# Minibinder design against a DUF493 domain-containing protein

The target was a DUF493 domain-containing protein from Bacteroidota.

Target sequence: MKQDFEGLRKKLYKISFPDLYLFKFIVKSDVKKIAQIEALFNSDNAQIRLTESSKGTFVSISVKEIMLSSDEIINIYIQSSKIEGVIAL

Starting minibinder sequence: DSNAEALLKFVDLLSEGLDAIKEFFPGEEGGEVFAGIKLIQDGEEITATISFKVNASKEEVASKVKKLIDEYPFSDDVVSKVKEAIDKLLNQ

Co-folded model of the target and the binder:
Amino acid sequence: MKQDFEGLRKKLYKISFPDLYLFKFIVKSDVKKIAQIEALFNSDNAQIRLTESSKGTFVSISVKEIMLSSDEIINIYIQSSKIEGVIAL
Amino acid sequence: DSNAEALLKFVDLLSEGLDAIKEFFPGEEGGEVFAGIKLIQDGEEITATISFKVNASKEEVASKVKKLIDEYPFSDDVVSKVKEAIDKLLNQ
Repeated sequence: MKQDFEGLRKKLYKISFPDLYLFKFIVKSDVKKIAQIEALFNSDNAQIRLTESSKGTFVSISVKEIMLSSDEIINIYIQSSKIEGVIAL
Repeated sequence: DSNAEALLKFVDLLSEGLDAIKEFFPGEEGGEVFAGIKLIQDGEEITATISFKVNASKEEVASKVKKLIDEYPFSDDVVSKVKEAIDKLLNQ
């Protein structure tokens, strides 16, 4: 495994689950990339907000969803890393 | 060949994205940022990830990318091209 999320996992130890977790992503403004990020979440329960950069070249995607465990959160980061051109916070 | 193209796109993403990161998250200077890249290694697709702080300098991000390319047996030609792209990032 070349992915290391241990720093993130340590931060998640302090969370009591279930938790309304805020994910933040940045992508180049591309409807296909945005759709790929949105597909990682349950559309019925996720609260998604999009914001364009001042130059319009990037989009910030903020997603609030109730997460049941730290493993669920880590899995979202792993899945997002497989999408070309995604930056996750 | 395909790895070279992926690496060059990755450098471009990071070069253009650093200002966007700071624009979107000005109060998150200590936050950790993750960026992934798909590479082909021994006929298999792998995902590699770098991480850096929201307030990371261009030099810090360039160092992360250089470490990433040193972890894989890329050809000298690929390494040279990617390092040139990184140097352009540092001069912007």

All structures and outcomes described here were computed, and none was measured in an experiment.

Mutant 1. E23V ranked far worse than the starting design. In the binder's first helix, E23 had rested against the target's S53 and S54, hydrogen bonding to both the side chain and the backbone of S54. Valine is short and has no polar group for those bonds, so an anchor on this target loop may have been lost. The mutant could not be placed reliably on the target, however, which left that explanation unchecked.

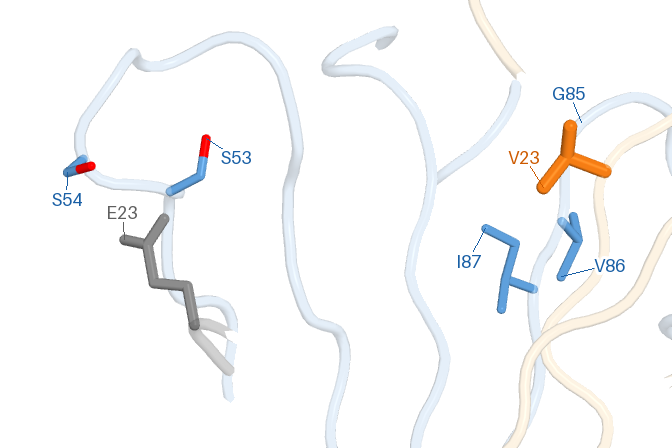
E23V laid onto the earlier design's pose near target S53, S54 and G85 to I87, with the old side chain gray, the new one orange and target residues blue. Dashes in these pictures mark polar contacts in a single prediction; the text counts only contacts that most of the models share.

Mutant 2. F34H/A35M/V54Q came out about level with the starting design in the prediction. On the binder's first strand, H34 kept the phenylalanine's contacts with target F5 and Y77 and its backbone hydrogen bond to A88, against which it now also packed. M35 reached target I87, which alanine had only grazed, while loop residue 54 stayed at the margin of target L89. Histidine's flat ring may have been an adequate substitute for phenylalanine, although gains and losses among the replacements could have cancelled. None was kept.

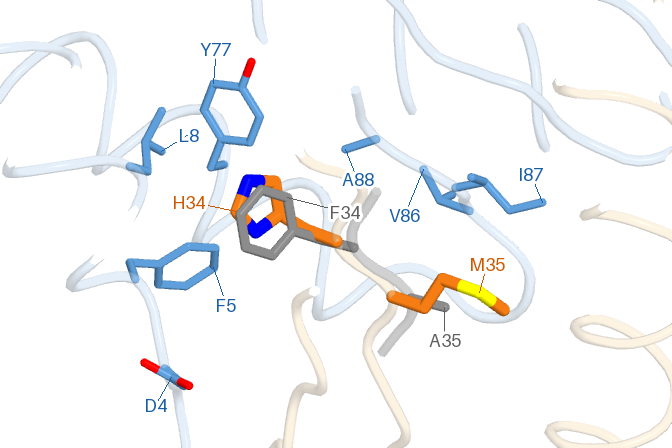
F34H and A35M, shown with target F5, L8, Y77, I87 and A88.

Mutant 3. With K9Y/F34I, the design fell far behind the starting sequence in the prediction. Y9, in the first helix, still lay against target E84 but lacked the charge for the lysine's salt bridge. I34 retained target F5 and the backbone bond to A88 but lost Y77, perhaps because a branched side chain could not span the space a ring had filled. Either replacement could have caused the decline.

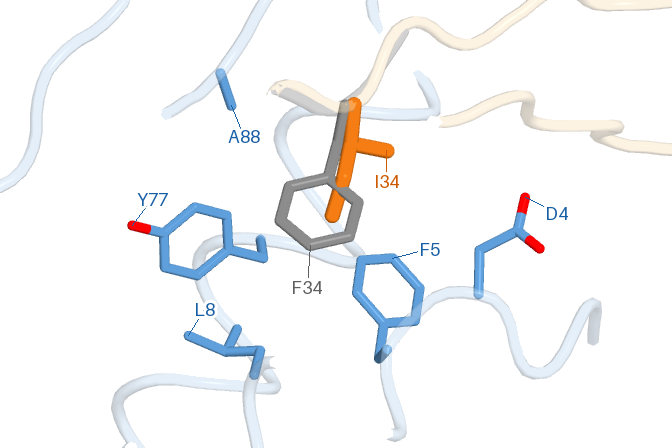
F34I, shown with target D4, F5, L8, Y77 and A88.

Mutant 4. A20W ranked worse than the starting design. This first-helix position faced target F58, and the much larger tryptophan found no additional partner. Contacts shifted elsewhere, with binder E23 losing target S53 and binder F25 gaining S60. The indole may have been too bulky for this spot and nudged the helix out of its seat.

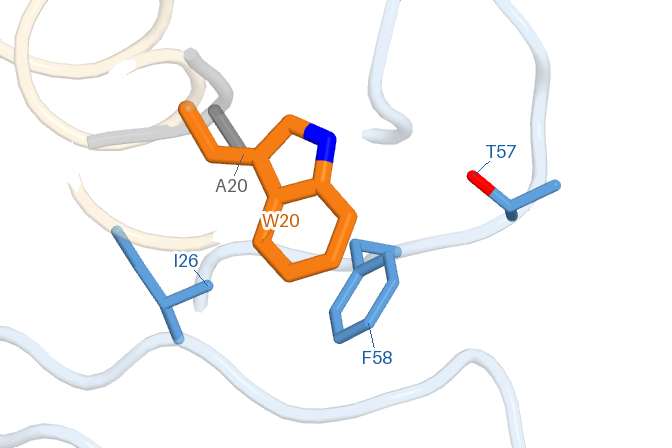
A20W, shown with target I26, T57 and F58.

Mutant 5. T49V was expected to enhance affinity over the starting design. On the binder's second strand, T49 had hydrogen bonded to target Q3, whereas V49 packed against M1, D4 and F5. Nearby, binder T47 traded Q3 for target M1 and K82. Valine has nearly the shape of threonine, with a methyl in place of the hydroxyl, so the nonpolar surface around M1 and F5 probably offered more than the hydrogen bond had. This mutant became the running best.

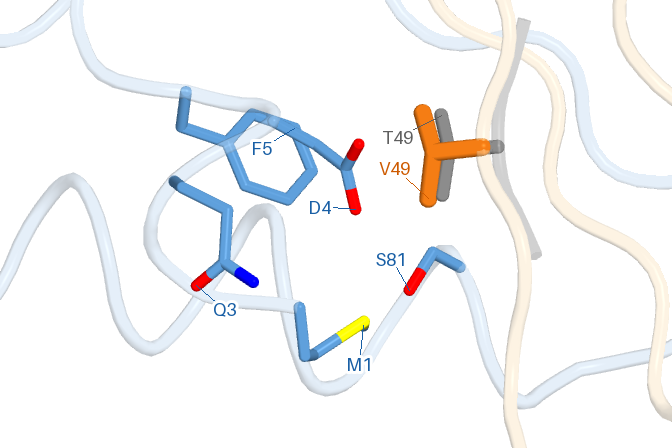
T49V, shown with target M1, Q3, D4, F5 and S81.

Mutant 6. K9M, made on the T49V design, came out behind it in the prediction. The salt bridge to target E84 disappeared, and methionine found no lasting partner. Binder V49 also lost its contacts with target M1 and F5. Because methionine has roughly the reach of lysine without the charge, this lone replacement suggested that a positive group at position 9 was useful.

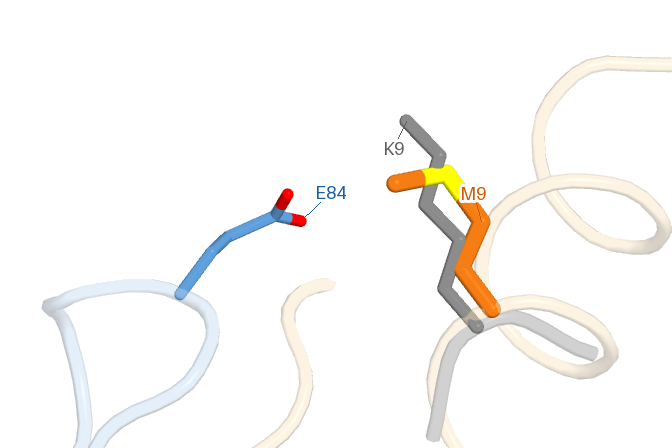
K9M, shown with target E84.

Mutant 7. E16D/G17Y/E28L ranked far worse than the running best. In the first helix, the shorter D16 stayed against target F58 but no longer formed a salt bridge with K28. In the binder loop, L28 touched target K24 without the glutamate's charge pairing. Y17 gained packing on target F58, G85 and I87 and a hydrogen bond to the G85 backbone, while binder L13 lost G85 and I87. The tyrosine may simply have displaced its neighbor, but its effect could not be separated from the loss of the salt bridges.

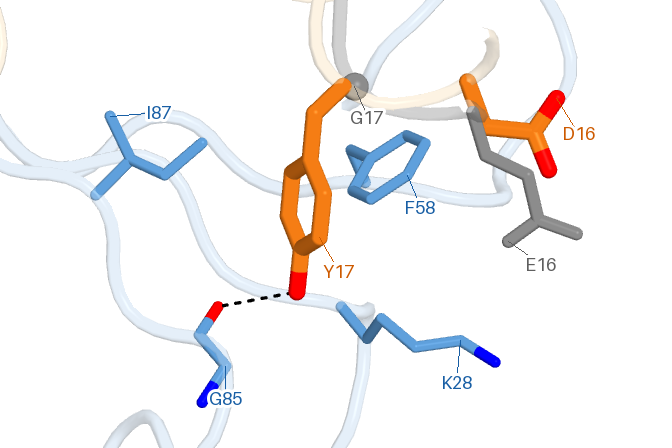
G17Y and E16D, shown with target K28, F58, G85 and I87.

Mutant 8. F24V was expected to reduce affinity relative to the running best. Near the end of the first helix, F24 had covered a broad patch formed by target I26, T51, E52, S53, F58, V59 and S60. Valine reached only I26, S53 and S60, and the salt bridge from binder K9 to target E84 was also lost. The smaller side chain probably left much of this strand surface unfilled.

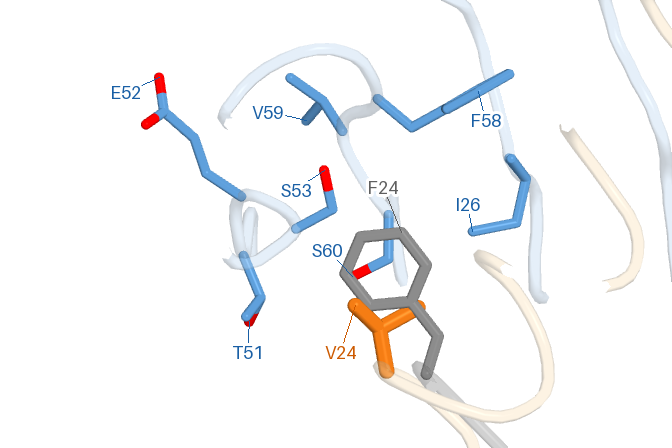
F24V, shown with target I26, T51 to S53 and F58 to S60.

Mutant 9. The prediction put K9F/F24L/F25M far behind the running best. F9 exchanged the salt bridge with target E84 for packing on G85 and I87, which binder L13 then lost. L24 kept most of the phenylalanine's partners, missing only target E52, and M25 in the following loop retained K24, I26 and L89. The salt bridge between binder E16 and target K28 broke as well. Lost charge pairs and crowding around L13 were plausible causes, but no single replacement could be blamed.

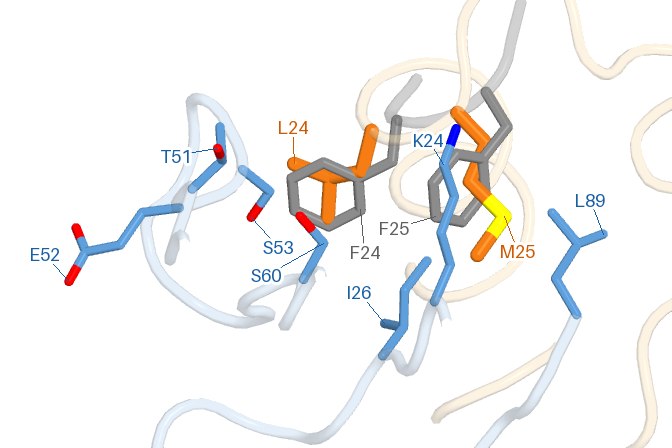
F24L and F25M, shown with target K24, I26, T51 to S53, S60 and L89.

Mutant 10. A20D ranked worse than the running best. Aspartate still lay against target F58, placing a carboxylate beside a nonpolar ring without gaining a salt bridge. Binder K9 lost target E84, L13 shifted from I87 toward F58, and E23 no longer packed on S54. Together with A20W, this suggested that the position suited a small, uncharged side chain.

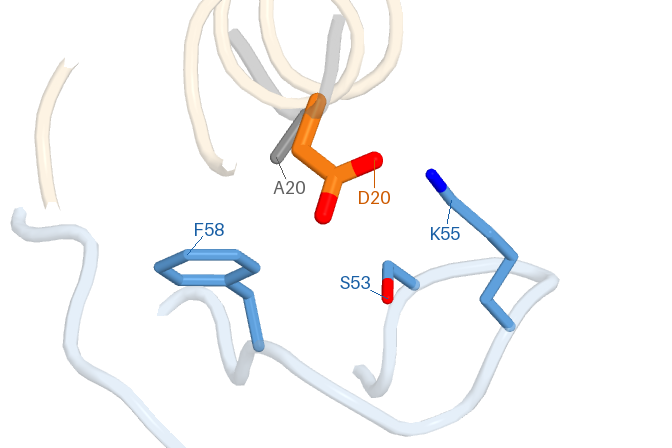
A20D, shown with target S53, K55 and F58.

Mutant 11. K38H/T47S was expected to reduce affinity sharply compared with the running best. On the first strand, K38 had lain along target K82 and hydrogen bonded to its backbone; on the second, T47 had packed on M1, S81 and K82. Both new side chains only brushed K82, and binder V49 lost M1. Histidine lacks the reach of lysine and serine lacks the methyl of threonine, so together they probably loosened this edge of the interface.

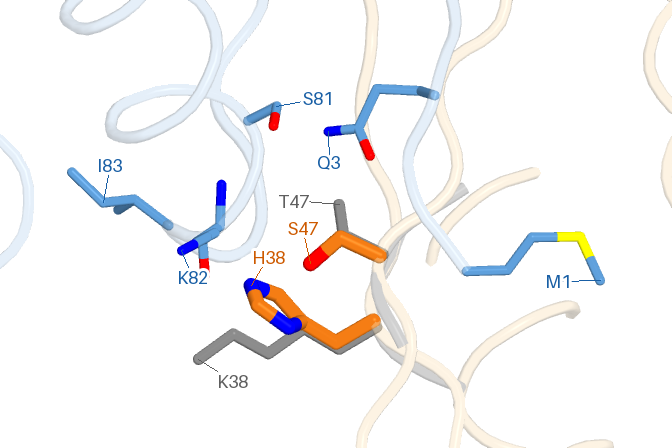
T47S and K38H, shown with target M1, Q3, S81, K82 and I83.

Mutant 12. E28K/F34L also came out far behind the running best in the prediction. The loop replacement turned a salt bridge with target K24 into a close approach of like charges. L34 kept target F5 and the backbone bond to A88 but lost L8 and Y77. Repulsion and poorer packing could both have contributed. Like isoleucine, leucine missed Y77, whereas both rings tried at position 34 had reached it.

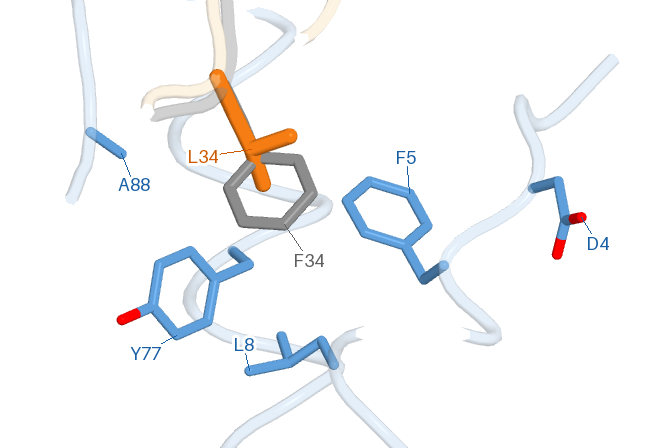
F34L, shown with target D4, F5, L8, Y77 and A88.

Mutant 13. For E23Y/F24Y/V33I, the ranking was far worse than for the running best. No dependable binding pose emerged, so the new contacts were unknown. The replacements removed the glutamate that bonded to target S54, added a hydroxyl to the ring covering the I26 and F58 patch, and enlarged a first-strand residue beside target L89. The resemblance to E23V made position 23 a suspect, without clearing the other two.

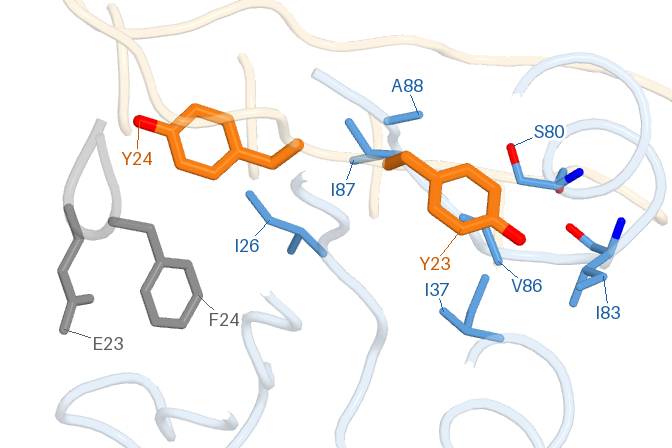
F24Y and E23Y laid onto the earlier design's pose, shown with target I26, I37, S80, I83 and V86 to A88.

Mutant 14. L13F/F25N came out ahead of the running best in the prediction. In the first helix, F13 kept the leucine's contacts with target G85 and I87 and extended to K28, F58 and V86. N25 gave up packing on target I26 but hydrogen bonded to K24, as did the backbone of binder F24. The salt bridges from binder K9 to target E84 and from binder E28 to target K24 were lost, so neither appeared indispensable. Wider aromatic coverage and the new hydrogen bonds may have compensated, though neither replacement was tested alone. Both joined T49V in the running best.

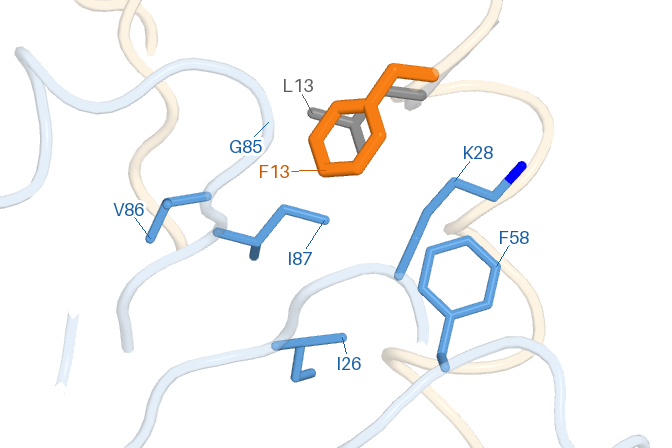
L13F, shown with target I26, K28, F58 and G85 to I87.

Mutant 15. K9R/S15G/V33A ranked better than that new running best. R9 restored the salt bridge with target E84, from which lysine had drifted. Helix position 15 had no persistent target contact as either serine or glycine. A33 only skimmed target I87, A88 and L89, where valine had packed on L89, and the backbone bond from binder F24 to target K24 disappeared. The longer reach of arginine was a plausible source of the gain, but it was not isolated, and the contacts showed no benefit from the other replacements. All three were carried forward.

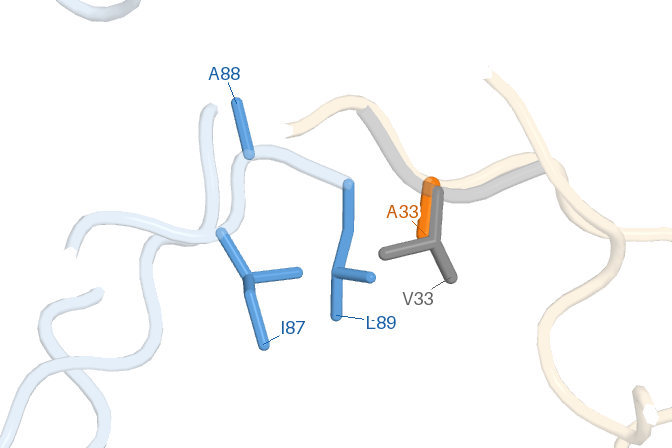
V33A, shown with target I87, A88 and L89.

Mutant 16. F13M/F24D/T47M was expected to reduce affinity against the updated running best. M13 touched only target G85 and I87. D24 formed a salt bridge with target K24 and a hydrogen bond with S60, but kept only I26 of the ring's packing partners. M47 lost target S81, and binder K38 lost its bond to the K82 backbone. The new polar contacts apparently did not make up for these combined losses.

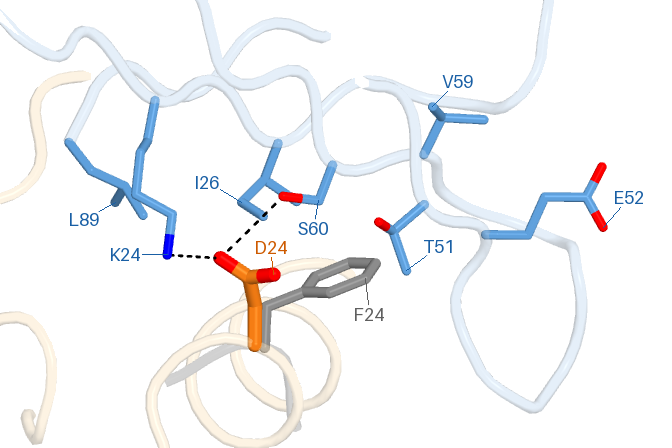
F24D, shown with target K24, I26, T51, E52, V59, S60 and L89.

Mutant 17. G17A ranked about the same as the running best. The added methyl in the first helix packed on target F58, which glycine had scarcely reached. There appeared to be room for it, but the extra contact brought no clear predicted benefit, and G17 was retained.

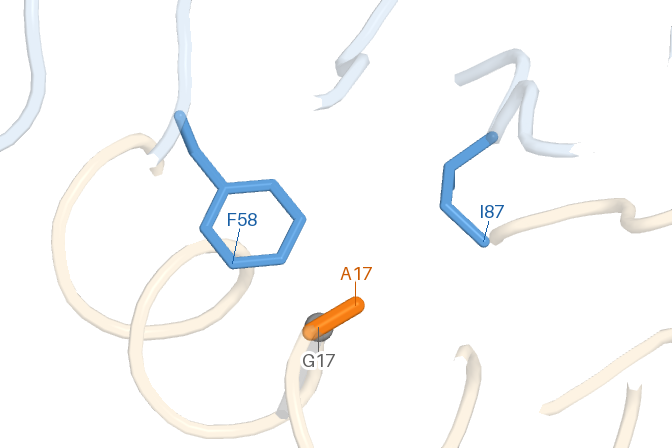
G17A, shown with target F58 and I87.

The best design overall was mutant 15, carrying K9R/L13F/S15G/F25N/V33A/T49V. It ranked far better than the starting design, and its interface was predicted with confidence.

Final sequence: DSNAEALLRFVDFLGEGLDAIKEFNPGEEGGEAFAGIKLIQDGEEITAVISFKVNASKEEVASKVKKLIDEYPFSDDVVSKVKEAIDKLLNQ

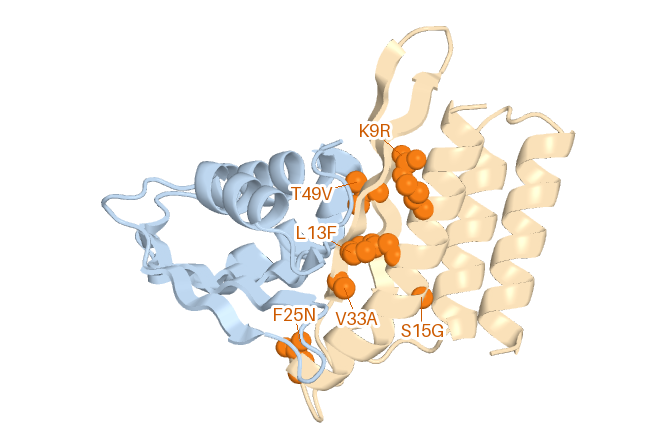
The whole final complex, with the target pale blue, the binder pale orange and the side chains that differ from the start as orange spheres.

The predictions favored a binder with aromatic side chains on three target surfaces: F24 over the strand patch around I26, F58 and S60; F13 between F58 and I87; and F34 against F5, L8 and Y77, with its backbone paired to A88. Of these, only F24 was tested by a lone replacement, and histidine appeared tolerable at position 34. Binder I21 added nonpolar packing on target I26 and I87 but was never varied. Valine was preferred to threonine at position 49, facing target M1 and F5, and small side chains suited positions 17 and 20 beside target F58.

Around this packing, the predictions favored E23 for hydrogen bonds to target S54 and a positive residue at position 9 for target E84. With evidence only from combined replacements, they also supported E16 opposite target K28, N25 opposite K24, and K38 and T47 beside K82. The changes to avoid were replacing E23 with a residue lacking its carboxylate, shrinking F24, removing the charge at position 9, and putting bulk or negative charge at position 20. Aliphatic side chains at position 34, tyrosine at 17 and a lysine facing target K24 appeared only in mutants that ranked far worse, and so also warranted caution.